The target is a DUF465 domain-containing protein from Rhodobacterales.

Target sequence: MMTAKDRVRAFSLKLRMAVLKDRREELKQRILQELKRPAPCAQTLRMLKRRKLSLKDELARHEGLLRTLDAMQSQPDRDMGRA

Starting nanobody, numbered sequentially along the chain: EVQLVESGGGLVQPGGSLTLSCAASGSISSIYGHAWYRQAPGKKRELVAGIVGSDIILYMDSVKGRFTISRDNAKNSVYLQMNSLRAEDTAVYYCAALVVLRSGSLSEYWGQGTLVTVSS

This is the structural model for those sequences.
């Protein structure tokens, strides 16, 4: 089955991973801020932690796809993926 | 819920310069990144440049050193400065906004595109 995601180049995938990592860091900071409150809201913490877990799963999917695309493309410049 | 409007396209000679602009409106606080894509006739759409947060910037290899992506948060706008333009840069250029959903999936919002033609 072909999807729009299967047509994404490795470069586009790296951008998407950068976005997801940035959102994950924001959620980490929001959790820390909530824990510093005099009366942290358990409901808020559960929501933030669930969203953070969902990002971990999404990042894992993107990492797997990037590995597959890199293998298919034969990468002659090995430092390209670190930019 | 995010609307994007590109401008700045046109006809330019090889070696010339253009600045593309992208103004965002709507739910702009949900945007985690911006990108410029391009699509030449009969070809697949390709990522040209992206900007994430305050300091993460990515370029495709063929435009590196010639194109610069930047953002002005006060104007909710993203720019692509294109220098040393070549015939192969001819394409419709699209601005995209990258939003992360509660599920962790990305959603992309697109502008209508602006045509850049590099021809003598």
């Amino acid at each position: 089955m072909m999807t729009a995601k299967d047509r994404v180049r490795a470069f586009s995938l790296k951008l998407r991973m950068a976005v997801l990592k940035d959102r994950r860091e924001e959620l980490k900071q929001r959790i820390l801020q909530e824990l510093k409150r005099p009366a942290p809201c358990a409901q808020t913490l559960r929501m933030l932690k669930r969203r953070k877990l969902s990002l971990k799963d999404e990042l894992a999917r993107h990492e797997g796809l990037l590995r597959t695309l890199d293998a298919m493309q034969s990468q002659p410049d090995r430092d390209m993926g670190r930019a | 819920e995010v609307q994007l409007v590109e401008s700045g396209g046109g006809l330019v000679q090889p070696g010339g310069s253009l600045t593309l602009s992208c103004a965002a409106s709507g739910s702009i606080s949900s945007i985690y990144g911006h990108a410029w894509y391009r699509q030449a006739p009969g070809k697949k759409r390709e990522l040209v440049a992206g900007i994430v947060g305050s300091d993460i910037i990515l370029y495709m290899d063929s435009v590196k050193g010639r194109f610069t992506i930047s953002r002005d948060n006060a104007k909710n706008s993203v720019y692509l400065q294109m220098n040393s333009l070549r015939a192969e840069d001819t394409a419709v250029y699209y601005c995209a906004a990258l939003v992360v959903l509660r599920s962790g999936s990305l959603s992309e919002y697109w502008g209508q595109g602006t045509l850049v033609t590099v021809s003598s």

All structures and binding outcomes here are computed predictions, so experiments might tell a different story.

## Step 1: Glutamate and two tryptophans

Problem: What does Y32E+L58W+Y59W do in the binder's CDR1 and CDR2?

Solution: It is predicted to impair binding. Originally, binder Tyr32 hydrogen-bonds to target Arg23 and Glu26, Leu58 rests against target Phe11 and Leu15, and Tyr59 grazes that same Phe11. The variant cannot be placed reliably, so its contacts offer no explanation.

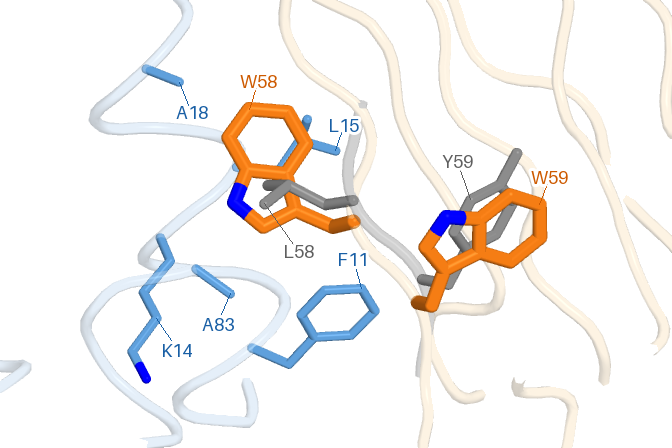
L58W+Y59W overlaid on the earlier pose near target Phe11 and Leu15, with old side chains gray, new ones orange and target residues blue. Dashes in these pictures mark polar contacts in a single prediction; a bond that most other predictions lack is treated as absent in the text.

## Step 2: An amide in CDR3

Problem: Does S103N make a difference?

Solution: It is predicted to be tolerated, with no gain, and the starting design remains the running best. Serine and asparagine both merely brush target Ser54.

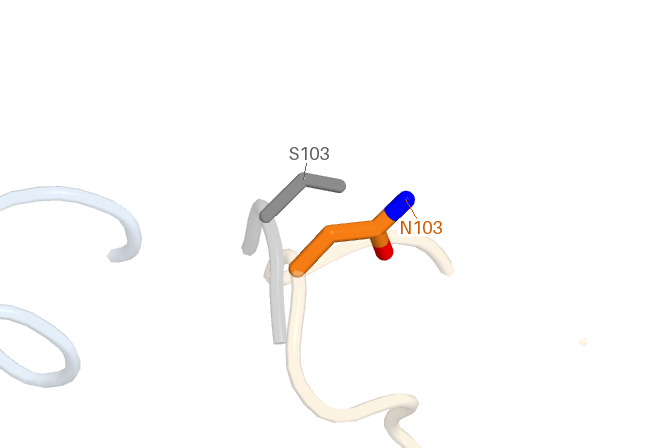
S103N, with no target residue near enough to draw.

## Step 3: Larger residues in two loops

Problem: How does I56W+L58F+G104N fare?

Solution: It underperforms in silico. Binder Ile56 and Gly104 start with only faint contacts, whereas Leu58 packs against target Phe11 and Leu15. No trustworthy pose emerges for the variant, leaving the cause open.

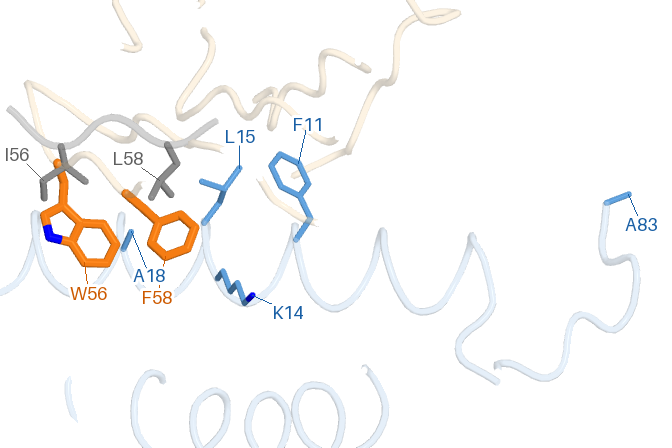
I56W+L58F near target Phe11, Lys14, Leu15 and Ala18.

## Step 4: Two rings and an arginine

Problem: What about L58F+V100Y+S105R?

Solution: Predicted binding is weaker, and the pose is again uncertain. Beforehand, binder Val100 sits against target Leu20 and Arg23, while Ser105 skims target Glu58. All three variants enlarging binder Leu58 lose a reliable pose, hinting at limited room, though none isolates that substitution.

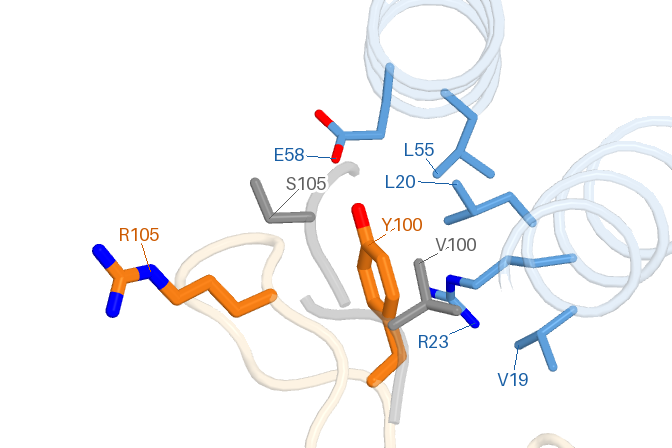
V100Y+S105R near target Leu20, Arg23 and Glu58.

## Step 5: Arginine in CDR1

Problem: What happens with Y32R alone?

Solution: It is far superior by the score and becomes the running best. Binder Arg32 trades tyrosine's hydrogen bonds for salt bridges to target Asp22 and Glu26, and lies against target Val19 and Arg23. Pairing with two acids probably outweighs the nearby positive charge of Arg23.

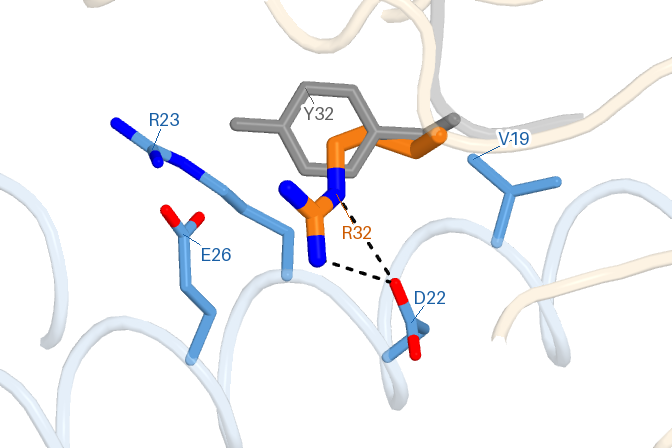
Y32R among target Val19, Asp22, Arg23 and Glu26.

## Step 6: Positions 35, 103 and 105

Problem: How does A35V+S103Y+S105R compare?

Solution: It is predicted to be very damaging. In CDR1, Val35 presses on target Leu15, which alanine only grazed. Binder Tyr103 stays peripheral, Arg105 has no steady partner, and Val52 shifts its packing from target Asp22 to Leu15. Crowding is possible, but the contacts identify no clear culprit.

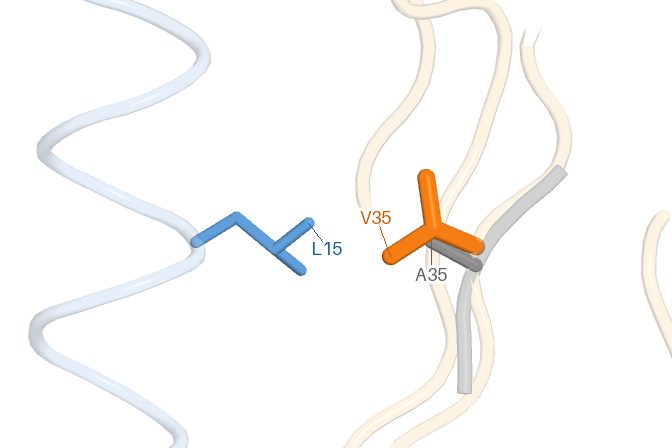
A35V beside target Leu15.

## Step 7: Two charges and an isomer

Problem: What does I56K+S105R+L106I change?

Solution: It is predicted to improve binding, and all three substitutions carry forward. Binder Lys56 packs against target Ala18, which isoleucine hardly reached, and Leu58 gains contact with target Lys14. Binder Ile106 retains target Arg16, Val19 and Leu20, while Arg105 only skims target Glu58. Closer CDR2 packing may contribute, but no substitution is isolated.

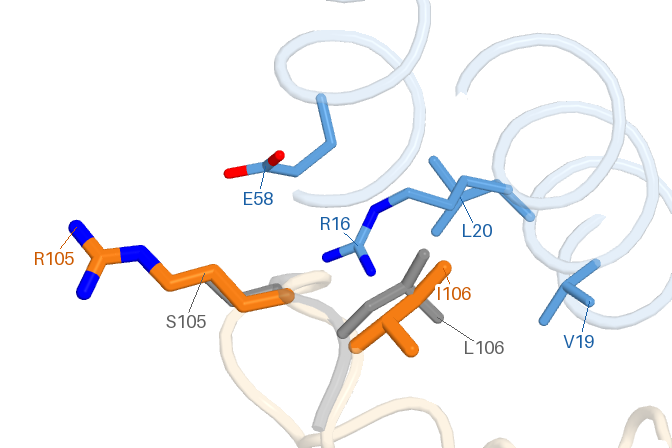
S105R+L106I near target Arg16, Val19, Leu20 and Glu58.

## Step 8: Redistributing aromatics

Problem: Where does V52F+Y59I+S103Y land?

Solution: It is inferior by the score. Binder Phe52 adds target Leu15 to valine's partners, while positions 59 and 103 remain marginal. The salt bridge to target Asp22 passes from binder Arg32 to Lys56, and Leu58 loses target Lys14. The larger ring may be unsettling its neighbors.

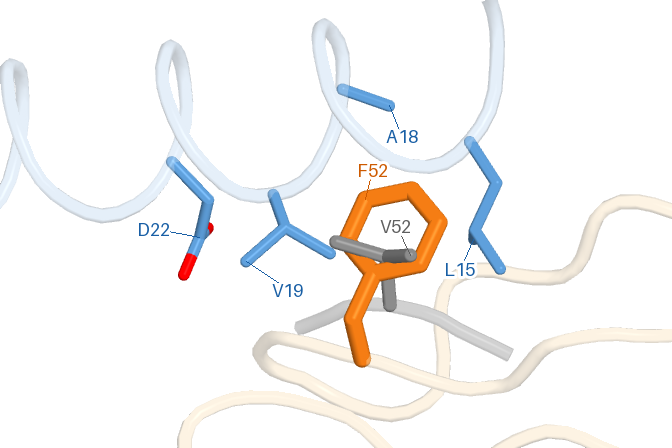
V52F near target Leu15, Ala18, Val19 and Asp22.

## Step 9: A hydroxyl at 52

Problem: What does V52T do in CDR2?

Solution: Predicted binding is essentially unchanged, so valine stays. Similarly sized threonine keeps target Ala18 and Val19, and both it and binder Ser54 hydrogen-bond to target Asp22. However, binder Arg32 loses its bridge to that acid and Leu98 loses target Val19, so gains and losses plausibly cancel.

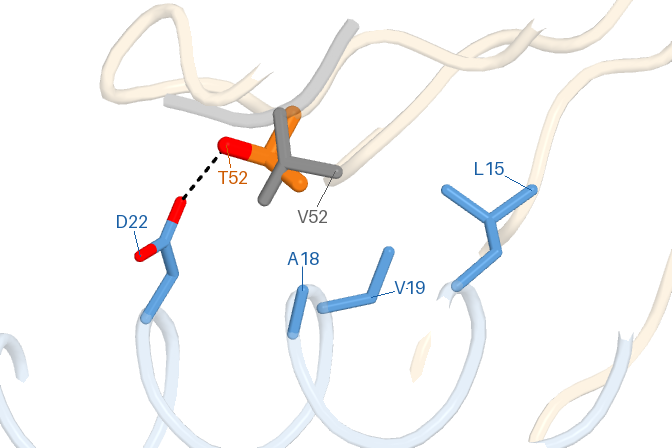
V52T near target Ala18, Val19 and Asp22.

## Step 10: Three CDR3 positions

Problem: How does L98W+R102T+I106L perform?

Solution: Predicted binding is much weaker. Binder Trp98 meets target Leu15 and Val19 just as leucine did, position 106 keeps its partners, and Thr102 largely gives up arginine's packing against target Arg51. Excess bulk at 98 or lost packing at 102 could be responsible.

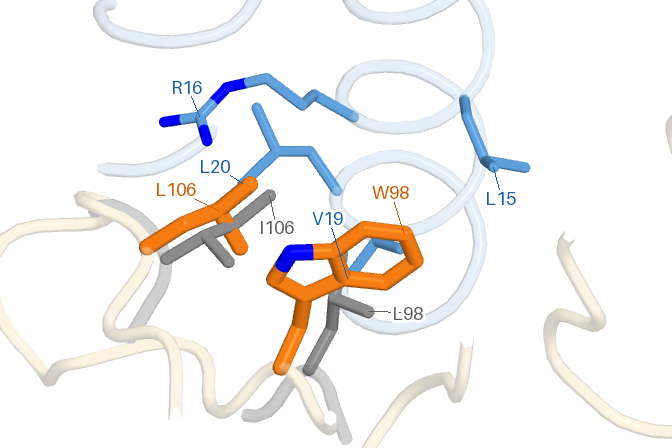
L98W+I106L near target Leu15, Arg16, Val19 and Leu20.

## Step 11: Charge swaps and a proline

Problem: What follows from R32K+L101P+E108R?

Solution: It is far inferior by the score. Binder Lys32 bridges only to target Glu26, losing Asp22 and Val19. Binder Arg108 replaces a salt bridge to target Arg16 with a like-charge encounter. Both changes plausibly hurt, and Pro101, though lacking steady target contact, could reshape CDR3.

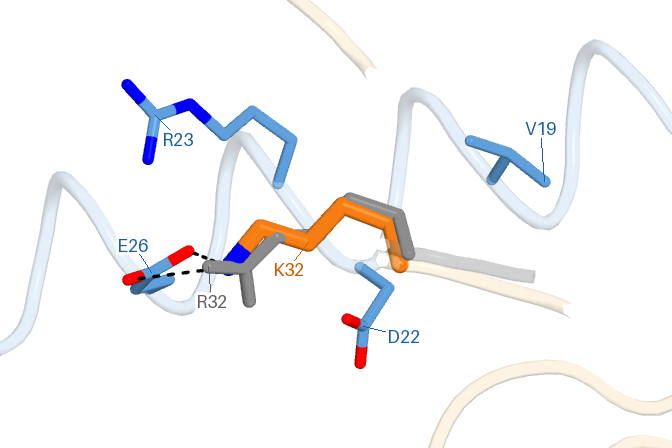
R32K near target Val19, Asp22, Arg23 and Glu26.

## Step 12: Threonine with company

Problem: Does V52T+G53F+R102P shift the balance?

Solution: It is about level by the score and is not adopted. The exchange around target Asp22 from step 9 recurs, with binder Phe53 only brushing that acid. Binder Pro102 preserves packing against target Arg51 without arginine's positive charge.

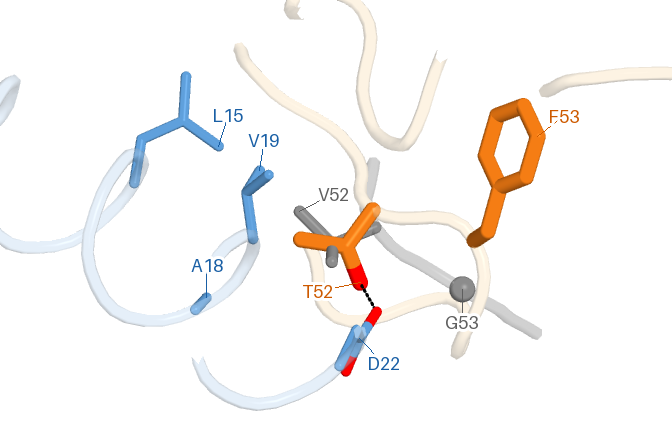
V52T+G53F near target Ala18, Val19 and Asp22.

## Step 13: Tryptophan at 106

Problem: What is the effect of I106W?

Solution: It is predicted to impair binding sharply. Binder Ile106 covers target Arg16, Val19 and Leu20, but tryptophan retains only Arg16. Binder Glu108 also loses its salt bridge, although Val100 picks up target Val19. The broad ring apparently fits this patch poorly.

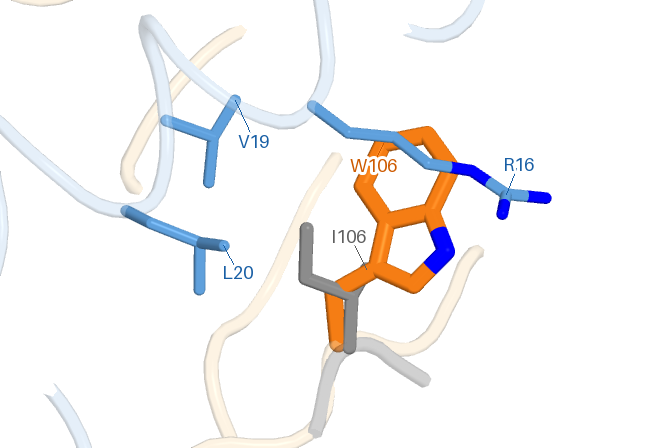
I106W beside target Arg16, Val19 and Leu20.

## Step 14: Lysine, histidine and tryptophan

Problem: How does R102K+S103H+I106W behave?

Solution: It underperforms badly in silico. Binder Trp106 now reaches target Leu15, Arg16 and Val19 but again misses Leu20, suggesting the same shape mismatch, and binder Glu108 again loses its bridge. Binder Lys102 stays near positive target Arg51 without packing there, while His103 remains peripheral.

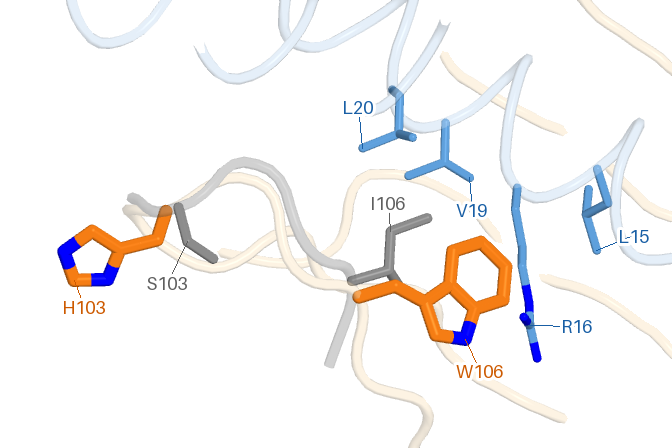
S103H+I106W with target Leu15, Arg16, Val19 and Leu20.

## Step 15: Three nonpolar residues

Problem: What comes of G53A+R102P+E108I?

Solution: It is predicted to be advantageous and becomes the running best. Binder Pro102 rests against target Arg51 without a like charge. Binder Ala53, like glycine, grazes target Asp22, but binder Ser54 gains backbone and side-chain hydrogen bonds to it. Together these may outweigh the salt bridge to target Arg16 that Ile108 gives up. Proline cannot take sole credit, since step 12 includes it without a gain.

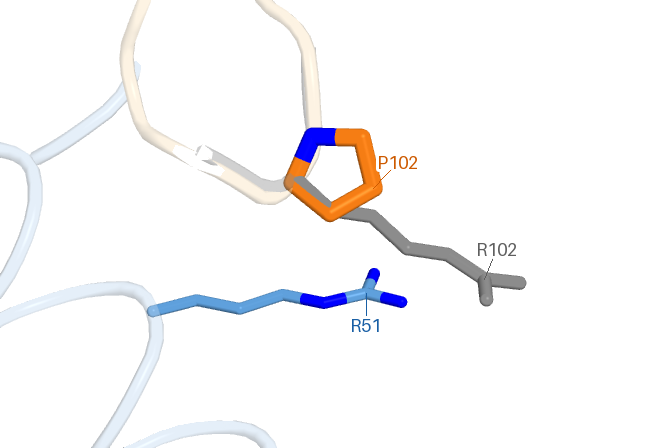
R102P beside target Arg51.

## Step 16: Three CDR2 positions

Problem: How does G50Q+S54D+Y59F turn out?

Solution: It is predicted to be highly damaging, and no dependable pose is found. Beforehand, binder Gly50 and Tyr59 lightly touch target Leu15 and Phe11, respectively, and binder Ser54 hydrogen-bonds to target Asp22. Aspartate might repel that acid, and glutamine might not fit where glycine does.

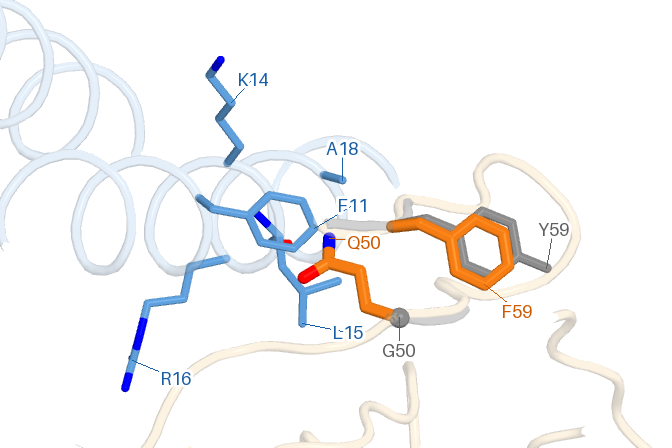
G50Q+Y59F overlaid on the earlier pose near target Phe11, Lys14 and Leu15.

## Step 17: Three reversions

Problem: What happens when R32Y+I106L+I108E restores three original residues?

Solution: Predicted binding is weaker. Binder Glu108 regains its bridge to target Arg16, but Leu106 loses target Val19. Binder Tyr32 exchanges two salt bridges for hydrogen bonds to target Arg23 and Glu26, which step 5 suggests is an important cost.

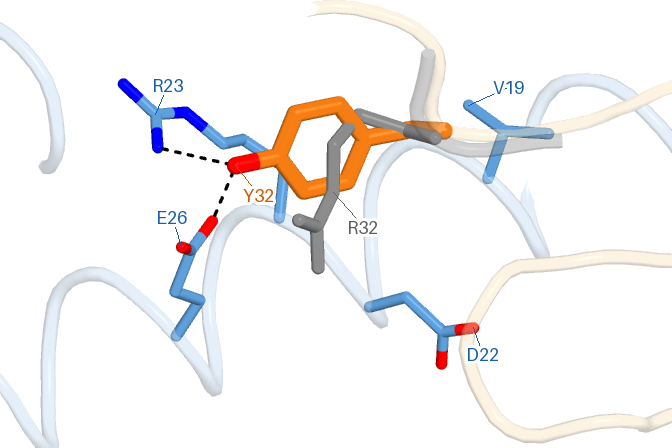
R32Y near target Asp22, Arg23 and Glu26.

## Step 18: A methyl at 104

Problem: Does G104A matter in CDR3?

Solution: It is predicted to be tolerated, without benefit, so glycine stays. Alanine packs against target Ser54, Leu55 and Glu58, which glycine only skims. Extra contact need not mean a better design.

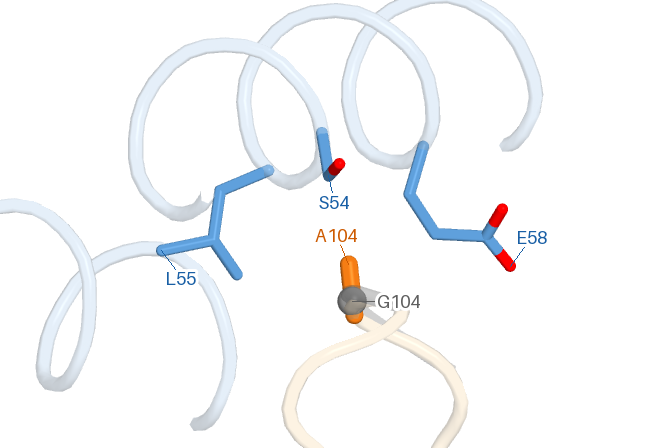
G104A near target Ser54, Leu55 and Glu58.

## What this target wants

The overall best comes from step 15 and carries Y32R+G53A+I56K+R102P+S105R+L106I+E108I. It far outperforms the start in silico, with a confidently modelled interface.

Final sequence: EVQLVESGGGLVQPGGSLTLSCAASGSISSIRGHAWYRQAPGKKRELVAGIVASDKILYMDSVKGRFTISRDNAKNSVYLQMNSLRAEDTAVYYCAALVVLPSGRISIYWGQGTLVTVSS

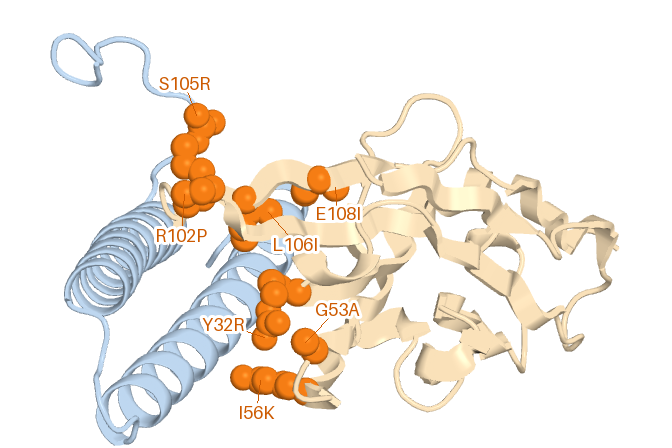
The final complex, with the target pale blue, the binder pale orange and side chains that differ from the start as orange spheres.

The predictions most clearly favor arginine at binder position 32, bridging target Asp22 and Glu26. Evidence from combined substitutions also supports a hydrogen-bond donor at binder position 54 facing Asp22, and uncharged Pro102 against target Arg51.

Along the target helix, they favor moderately sized hydrophobic side chains. Binder Leu47, Leu58 and Met60 surround target Phe11, while binder Val52, Leu98, Val100 and Ile106 cover target Leu15, Ala18, Val19 and Leu20. Threonine is tolerated at binder position 52, and the salt bridge from 108 appears dispensable.

The predictions disfavor tryptophan at binder position 106. More tentatively, because these substitutions come in groups, they discourage aromatics at binder positions 52, 58, 98 and 100, acids at 32 and 54, and a positive charge at 108.